A binder for this site had to cover exposed aromatic rings while also accommodating the charged and polar groups around them. The target was an IPExxxVDY family protein from Flavobacterium sp., possibly a single domain of it, and the starting binder was a helical minibinder of 63 residues. All structures and binding effects described here were predicted by computation, and none is an experimental finding.

Target sequence: MAIHRLYIDEFESTNYFLIAIHTNLEDFRLGYFINKSLDLELKKNPTDIPIESKEGKTNFARFEFNDENKAINWNLIENKSQIITQNKNSTIDLFADVKIQTLKKVYLLPEFKKVDFFLKVNYDDEIKISELINKLNKIEQISTIYQIDINNIKNKNNLIF

Starting binder sequence: MKKVEEYTEEEIEELLREFVKEYWADPDSEKVKEEEKLLQEYYVRNGRLKELDKYLEEKEKKQ

Modelled complex:
């Protein structure tokens, strides 16, 4: 009775897969191919994932599809973004009117810097992750796809949005 | 071409009609490829990809 309800709640709180995707595709092109391959309707979510880092505040784009019939929530998430920084010139004043801007790369999960996108799949029931990865591997423009062991994620709070 | 966010719905509909005509003439032109990417971006970002597919399928049948 109480043990049974406790286990159900734990499965729901940990019932997601995280898939790493390496690709040179733009986010909407990747979303296009995933939608066609898996029969989804990923769309740009107006709410980006806000992350505060030492370089400043950064937003990471996501595409979402909530499949209410199967109780599956899908999120395609950028791992890489950029922040514009302004460096102050430490030399006195020949360049006082010139601001130097640099682009700095920032990551949603910095422990996975080589990953371009994550596909996060939240669901109530078990799905066959191997079939999912097999379908995604047929997308020619994707270099590499693999499941991330969620127990190895250091920055799990960045996936709560 | 301007950013996808700067297009009105009427401009997208006009672009889609022109894309279909130009695609029939030369599917491999650089202009057609750029228009296809912009249309895919608009329709994916707005969750309307199935609507786009239905439109293109209907235009193929009228041929």
């Amino acid at each position: 009775m109480a043990i049974h309800r406790l286990y159900i709640d734990e499965f729901e709180s940990t019932n997601y897969f995280l898939i790493a995707i390496h690709t040179n595709l733009e986010d909407f092109r990747l979303g296009y191919f995933i939608n066609k391959s898996l029969d989804l309707e990923l769309k740009k979510n107006p709410t980006d994932i806000p992350i505060e880092s030492k370089e400043g505040k950064t937003n990471f784009a996501r595409f979402e599809f909530n499949d209410e019939n199967k109780a599956i929530n899908w999120n395609l998430i950028e791992n890489k973004s950029q922040i514009i920084t302004q460096n102050k010139n430490s030399t006195i004043d020949l360049f006082a009117d010139v601001k130097i801007q640099t682009l700095k790369k920032v990551y949603l999960l910095p422990e996975f810097k080589k990953v371009d996108f994550f596909l996060k799949v939240n669901y109530d029931d078990e799905i066959k992750i191997s079939e999912l990865i097999n379908k995604l591997n047929k997308i020619e423009q994707i270099s590499t796809i693999y499941q991330i062991d969620i127990n190895n994620i250091k920055n799990k709070n960045n996936l709560i949005f | 071409m301007k950013k996808v966010e700067e297009y009105t719905e009427e401009e997208i509909e006009e672009l889609l009609r022109e894309f279909v005509k130009e695609y029939w003439a030369d599917p491999d032109s650089e202009k057609v490829k750029e228009e296809e990417k912009l249309l895919q971006e608009y329709y994916v970002r707005n969750g309307r990809l199935k609507e786009l597919d239905k439109y293109l399928e209907e235009k193929e049948k009228k041929q």

On the target, a helix presented Phe28 and Tyr32 among Asp27, Arg29, Gly31, Asn35 and Lys36. A loop ran on from Asp39 to Lys44, and a strand supplied Phe63. The binder met this surface with its second and third helices. Both chains had a Glu41, so the two need keeping apart. Each variant was made from the running best, initially the starting design, and compared with it.

The first mutation was E41M, in the binder's second helix, where the glutamate lay against the target's Phe28. As long as E41M was included, the binder was predicted to underperform the running best by a wide margin. No reliable bound arrangement emerged. Methionine usually suits an aromatic neighbour, so the contact with Phe28 did not explain the loss.

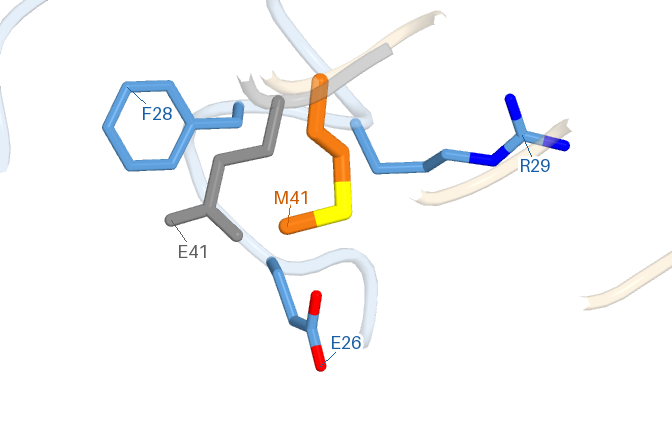
E41M near the target's Glu26, Phe28 and Arg29, with the old side chain in gray, the new one in orange and target residues in blue, as in every close-up. The close-ups each come from a single predicted structure, whose polar contacts are dashed; a bond that most other predictions lack is treated as absent in the text.

E41P replaced the same glutamate beside the target's Phe28. It sharply weakened predicted binding and left the binder's placement uncertain. Proline lacks the backbone NH that a helix needs, which may have added a structural cost to the loss of glutamate.

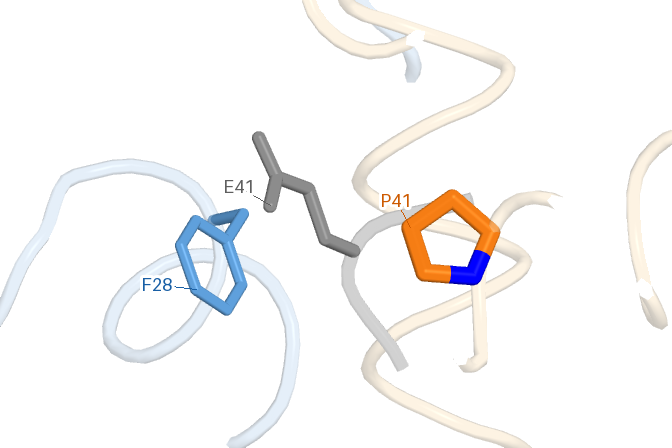
E41P, laid onto the earlier design's pose, beside the target's Phe28.

L49P fell in the binder's third helix. The leucine rested on the target's Tyr32, Asn35 and Lys36, and made a backbone hydrogen bond to the target's Glu41. The resulting binder was expected to grip far less firmly than the running best. Its docking was unresolved, plausibly because proline disturbed a stretch of backbone that itself bonded to the target.

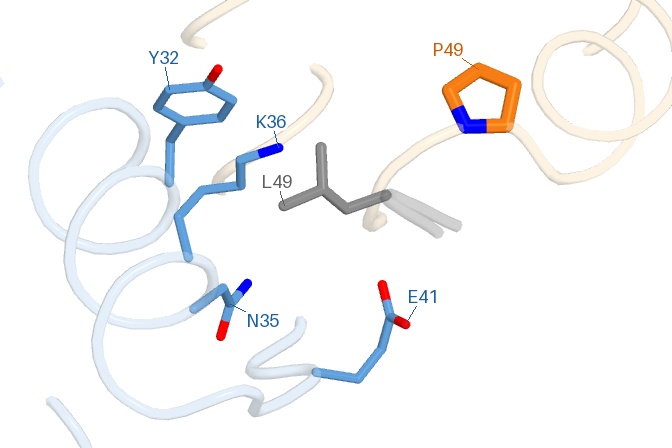
L49P, superimposed on the earlier pose, with the target's Tyr32, Asn35, Lys36 and Glu41.

E41W offered a large aromatic ring in place of the binder glutamate touching the target's Phe28. With it, the binder was predicted to fall far behind the running best. No dependable complex was found, so there was no sign of useful stacking between the rings.

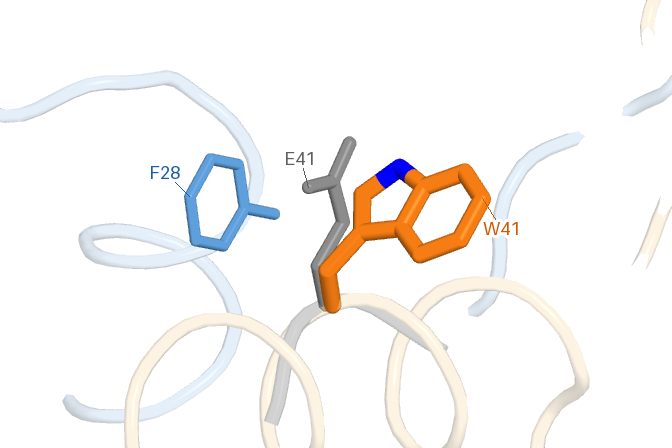
E41W next to the target's Phe28.

R45E reversed a charge in the binder's second helix. The arginine touched the target's Phe63 and Lys44, and formed a backbone-to-backbone hydrogen bond with that lysine, despite their like charges. The mutation greatly weakened modelled binding, and the binder had no settled position. Relieving the apparent repulsion might have been expected to help, and the contacts left the outcome unexplained.

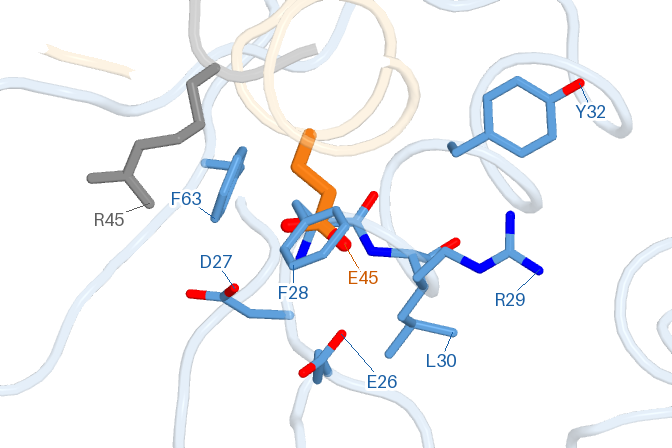
R45E, placed on the earlier pose, among target residues including Asp27, Phe28, Tyr32 and Phe63.

K50E changed a third-helix lysine that formed a salt bridge with the target's Asp39 and met the target's Glu41 through both packing and a backbone hydrogen bond. It yielded a much looser predicted grip than the running best had. No convincing binding mode remained. The likely cause was the loss of the salt bridge, compounded by a negative charge facing two acidic residues.

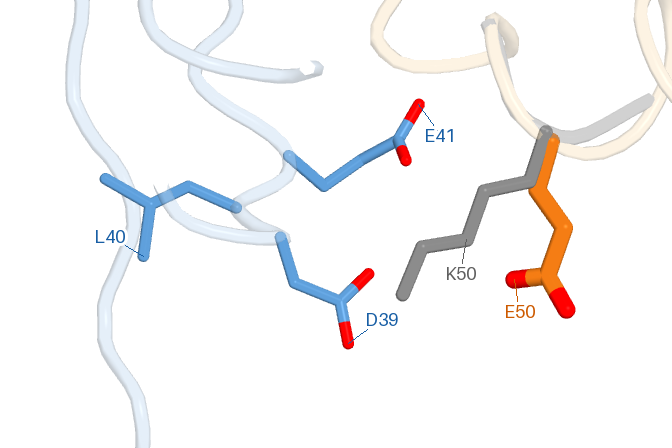
K50E opposite the target's Asp39, Leu40 and Glu41.

V44F enlarged a second-helix valine seated against the target's Tyr32 and Phe63. So long as it carried V44F, the binder was expected to do far worse than the running best. The complex could not be placed with confidence. The space between those rings probably had room for a small branched side chain but not for another ring.

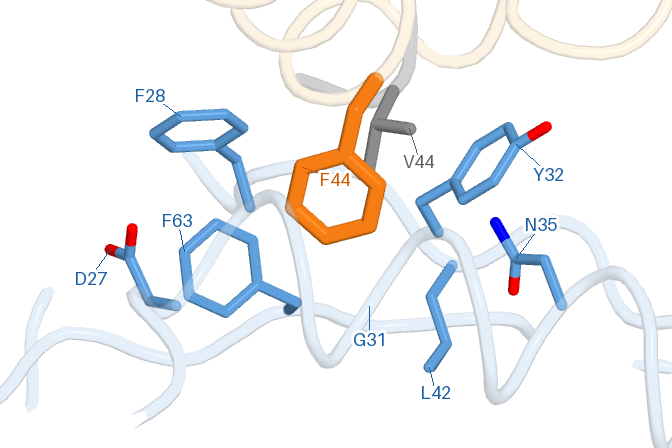
V44F amid target residues including Phe28, Gly31, Tyr32 and Phe63.

E41F returned to the binder glutamate that leaned on the target's Phe28. It weakened computed binding severely, again without a trustworthy docked structure. With methionine, proline and tryptophan faring similarly, the common factor seemed to be removal of the glutamate itself.

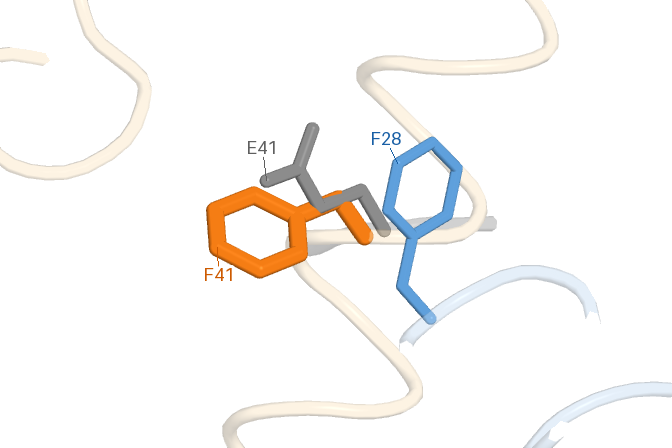
E41F alongside the target's Phe28.

Q40Y replaced a second-helix glutamine that hydrogen-bonded to the target's Arg29 and lay on Tyr32. Compared with the running best, this binder was predicted to hold the target far less firmly, and its orientation was uncertain. A rigid, bulky tyrosine may have been unable to supply both contacts as the slender, flexible glutamine did.

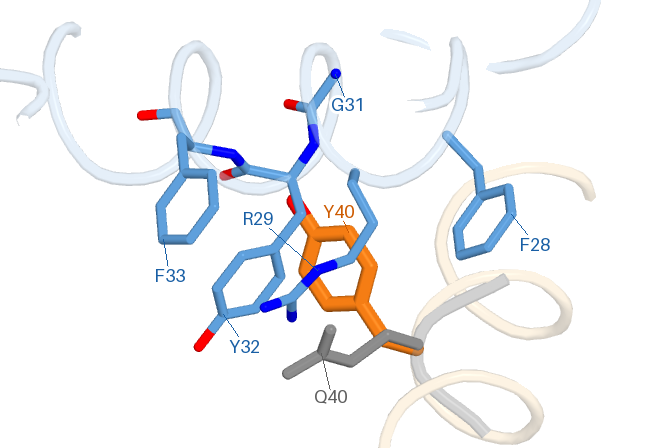
Q40Y, overlaid on the earlier pose, near target residues including Phe28, Arg29 and Tyr32.

K37I exchanged a second-helix lysine, which formed a salt bridge with the target's Glu26, for a branched hydrocarbon. With K37I included, the binder was predicted to outbind the running best. The salt bridge was gone, and the isoleucine settled against the target's Phe28. Covering that ring was probably worth more than an ion pair competing with water. K37I was carried forward.

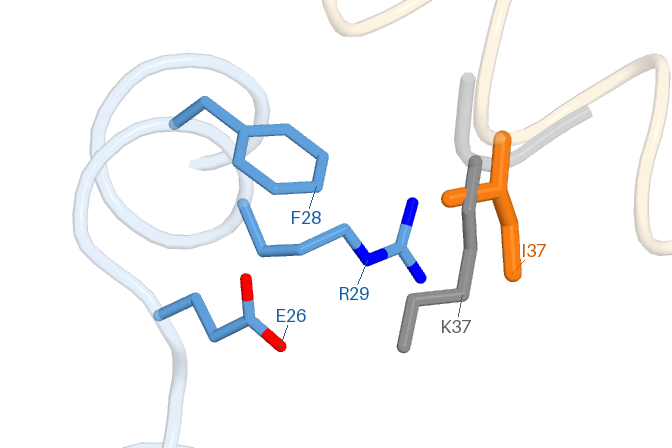
K37I with the target's Glu26, Phe28 and Arg29.

R45D was tested on this new background, where the binder's arginine formed a salt bridge with the target's Asp27 in addition to its contacts with Lys44 and Phe63. It weakened predicted binding drastically, leaving no credible arrangement of the pair. Losing the bridge may have contributed, but could hardly be the whole explanation, since R45E had fared as poorly with no such bridge to lose.

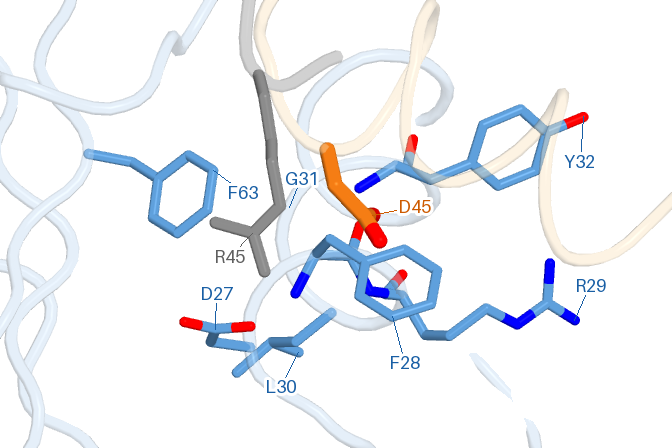
R45D, set onto the earlier design's pose, near target residues including Asp27, Phe28 and Phe63.

N46D added a negative charge at a second-helix asparagine that only grazed the target's Lys43. It yielded a binder expected to grip much less firmly than the running best. No well-defined complex resulted. So faint a contact did not account for so large a change, and the cause may have lain within the binder.

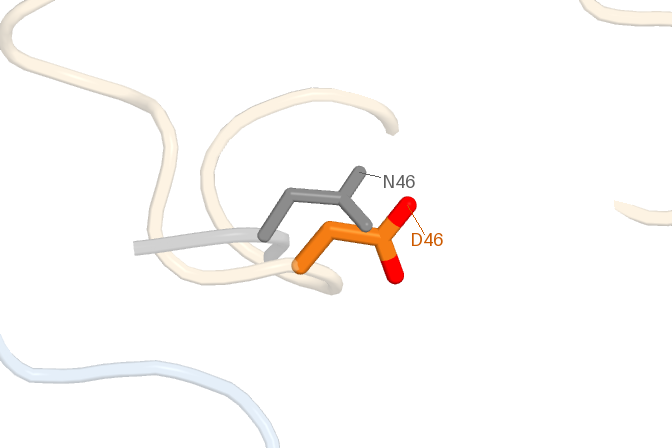
N46D, with no target residue near enough to be drawn.

K50N put a neutral amide in place of the binder lysine that bridged to the target's Asp39 and lay along Asp39 and Glu41. As long as K50N was present, the binder was predicted to trail the running best badly, with no assured docking. Taken with K50E, this suggested that avoiding repulsion was not enough, and that the acidic loop favored lysine's positive charge and reach.

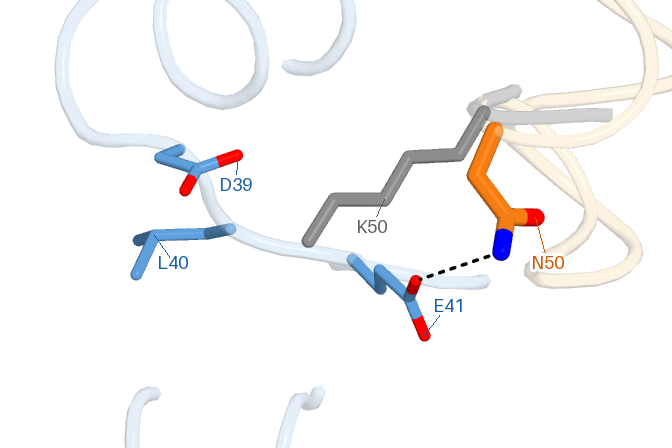
K50N facing the target's Asp39, Leu40 and Glu41.

L49T introduced a smaller, polar side chain where the binder's leucine touched the target's Tyr32, Asn35 and Lys36 and made a backbone hydrogen bond to its Glu41. The mutation improved predicted binding. Threonine gave up Lys36 but kept the other contacts, and added hydrogen bonds to the target's Asn35 and Glu41. Its hydroxyl probably suited this polar edge while, unlike proline, it left the backbone free to bond.

The surrounding contacts shifted too. The binder's Ile37 reached the target's Arg29, its Val44 met Gly31, and its Asp53 hydrogen-bonded to Tyr32. Meanwhile the binder's Arg45 lost the bridge to the target's Asp27, and its Lys50 stopped packing against the target's Glu41. L49T joined K37I in the running best.

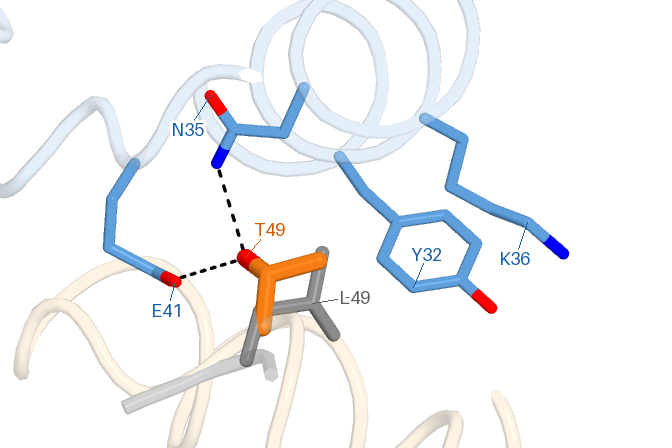
L49T among the target's Tyr32, Asn35, Lys36 and Glu41.

R48W altered a third-helix arginine whose contact with the target was a backbone hydrogen bond to Glu41. It yielded a far weaker modelled grip than the running best, and the binding geometry was left in doubt. A backbone bond need not depend on the side chain, so the contacts offered no direct explanation. The bulky ring may have displaced this part of the helix.

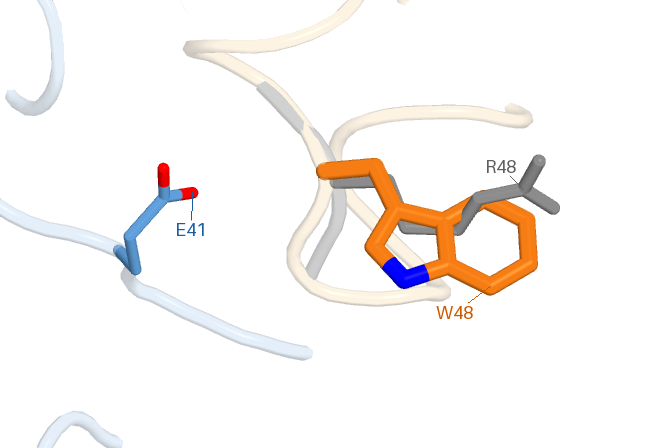
R48W beside the target's Glu41.

E41K reversed the charge of the binder glutamate lying against the target's Phe28. With this mutation, the binder was expected to underperform the running best substantially. Here the contacts could be read: the lysine still touched Phe28 and gained a salt bridge to the target's Glu26. However, the binder's Ile37 came off the target's Phe28, and its Arg45 came off Phe63. The new ion pair apparently did not repay the lost packing, and glutamate may have been helping to keep its neighbours in place.

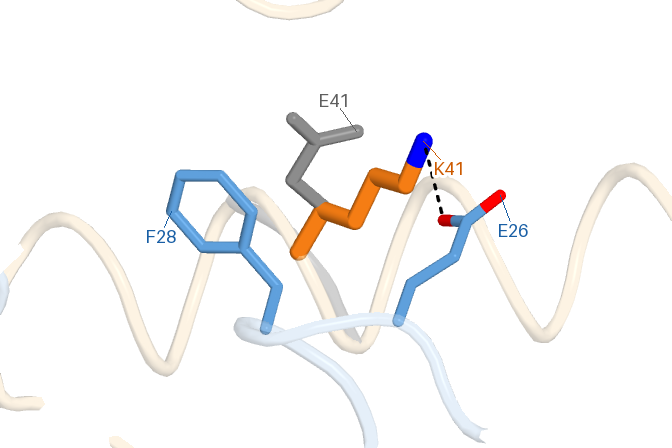
E41K with the target's Glu26 and Phe28.

R45D was then tried with both K37I and L49T present. The binder's arginine now touched the target's Phe63 and Lys44 and kept the backbone hydrogen bond to Lys44, but had no salt bridge. The mutation had essentially no effect on predicted binding. Aspartate lost Phe63 while retaining both contacts with Lys44. The bonds added by Thr49 may have steadied the binder enough to tolerate an acid that earlier backgrounds could not. The running best kept Arg45.

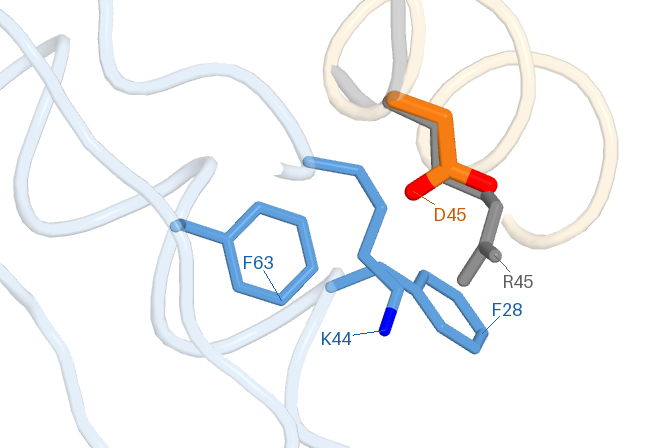
R45D near the target's Phe28, Lys44 and Phe63.

D53L replaced a third-helix aspartate that hydrogen-bonded to the target's Tyr32 and rested against Lys36, its salt-bridge partner in the starting design. It yielded a binder predicted to grip more firmly than the running best. Leucine lay against both Tyr32 and Lys36. Covering the ring and the lysine's hydrocarbon stem likely outweighed the lost hydrogen bond. D53L was kept.

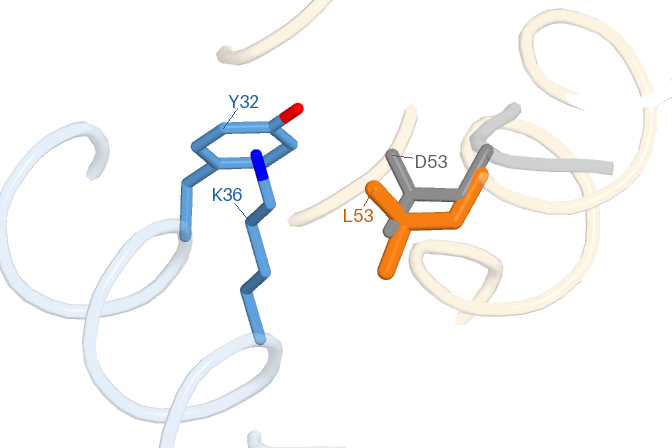
D53L against the target's Tyr32 and Lys36.

The best design overall was K37I/L49T/D53L, predicted to bind far better than the start and with a confidently modelled interface. In it, the binder's Arg45 again bridged to the target's Asp27 and no longer touched Phe63.

Final binder sequence: MKKVEEYTEEEIEELLREFVKEYWADPDSEKVKEEEILLQEYYVRNGRTKELLKYLEEKEKKQ

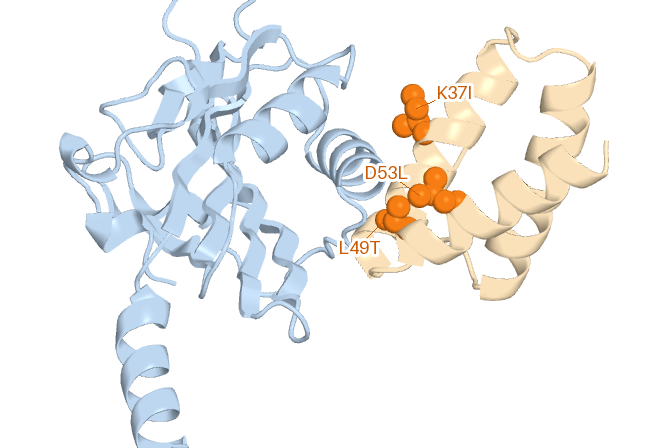
The whole final complex, with the target in pale blue, the binder in pale orange and the side chains that differ from the start as orange spheres.

For this target, the predictions favored modest aliphatic side chains over the exposed rings: Ile37 of the binder on the target's Phe28 and Arg29, Val44 on Gly31, Tyr32 and Phe63, and Leu53 on Tyr32 and Lys36. They favored polar groups at specific partners: the binder's Gln40 for the target's Arg29, Thr49 for Asn35 and Glu41, and Lys50 for Asp39. Backbone hydrogen bonds tied the binder to the target's loop, from position 45 to Lys44 and from positions 48 to 50 to Glu41.

The predictions also favored keeping the binder's Glu41, Asn46 and Arg48, for reasons the contacts did not fully reveal. Arginine was the safer choice at binder position 45, where an acid was tolerated only with Thr49 present. The changes to avoid were proline in the contact helices, the aromatic replacements tried at binder positions 40, 41, 44 and 48, and loss of the positive charge at 50.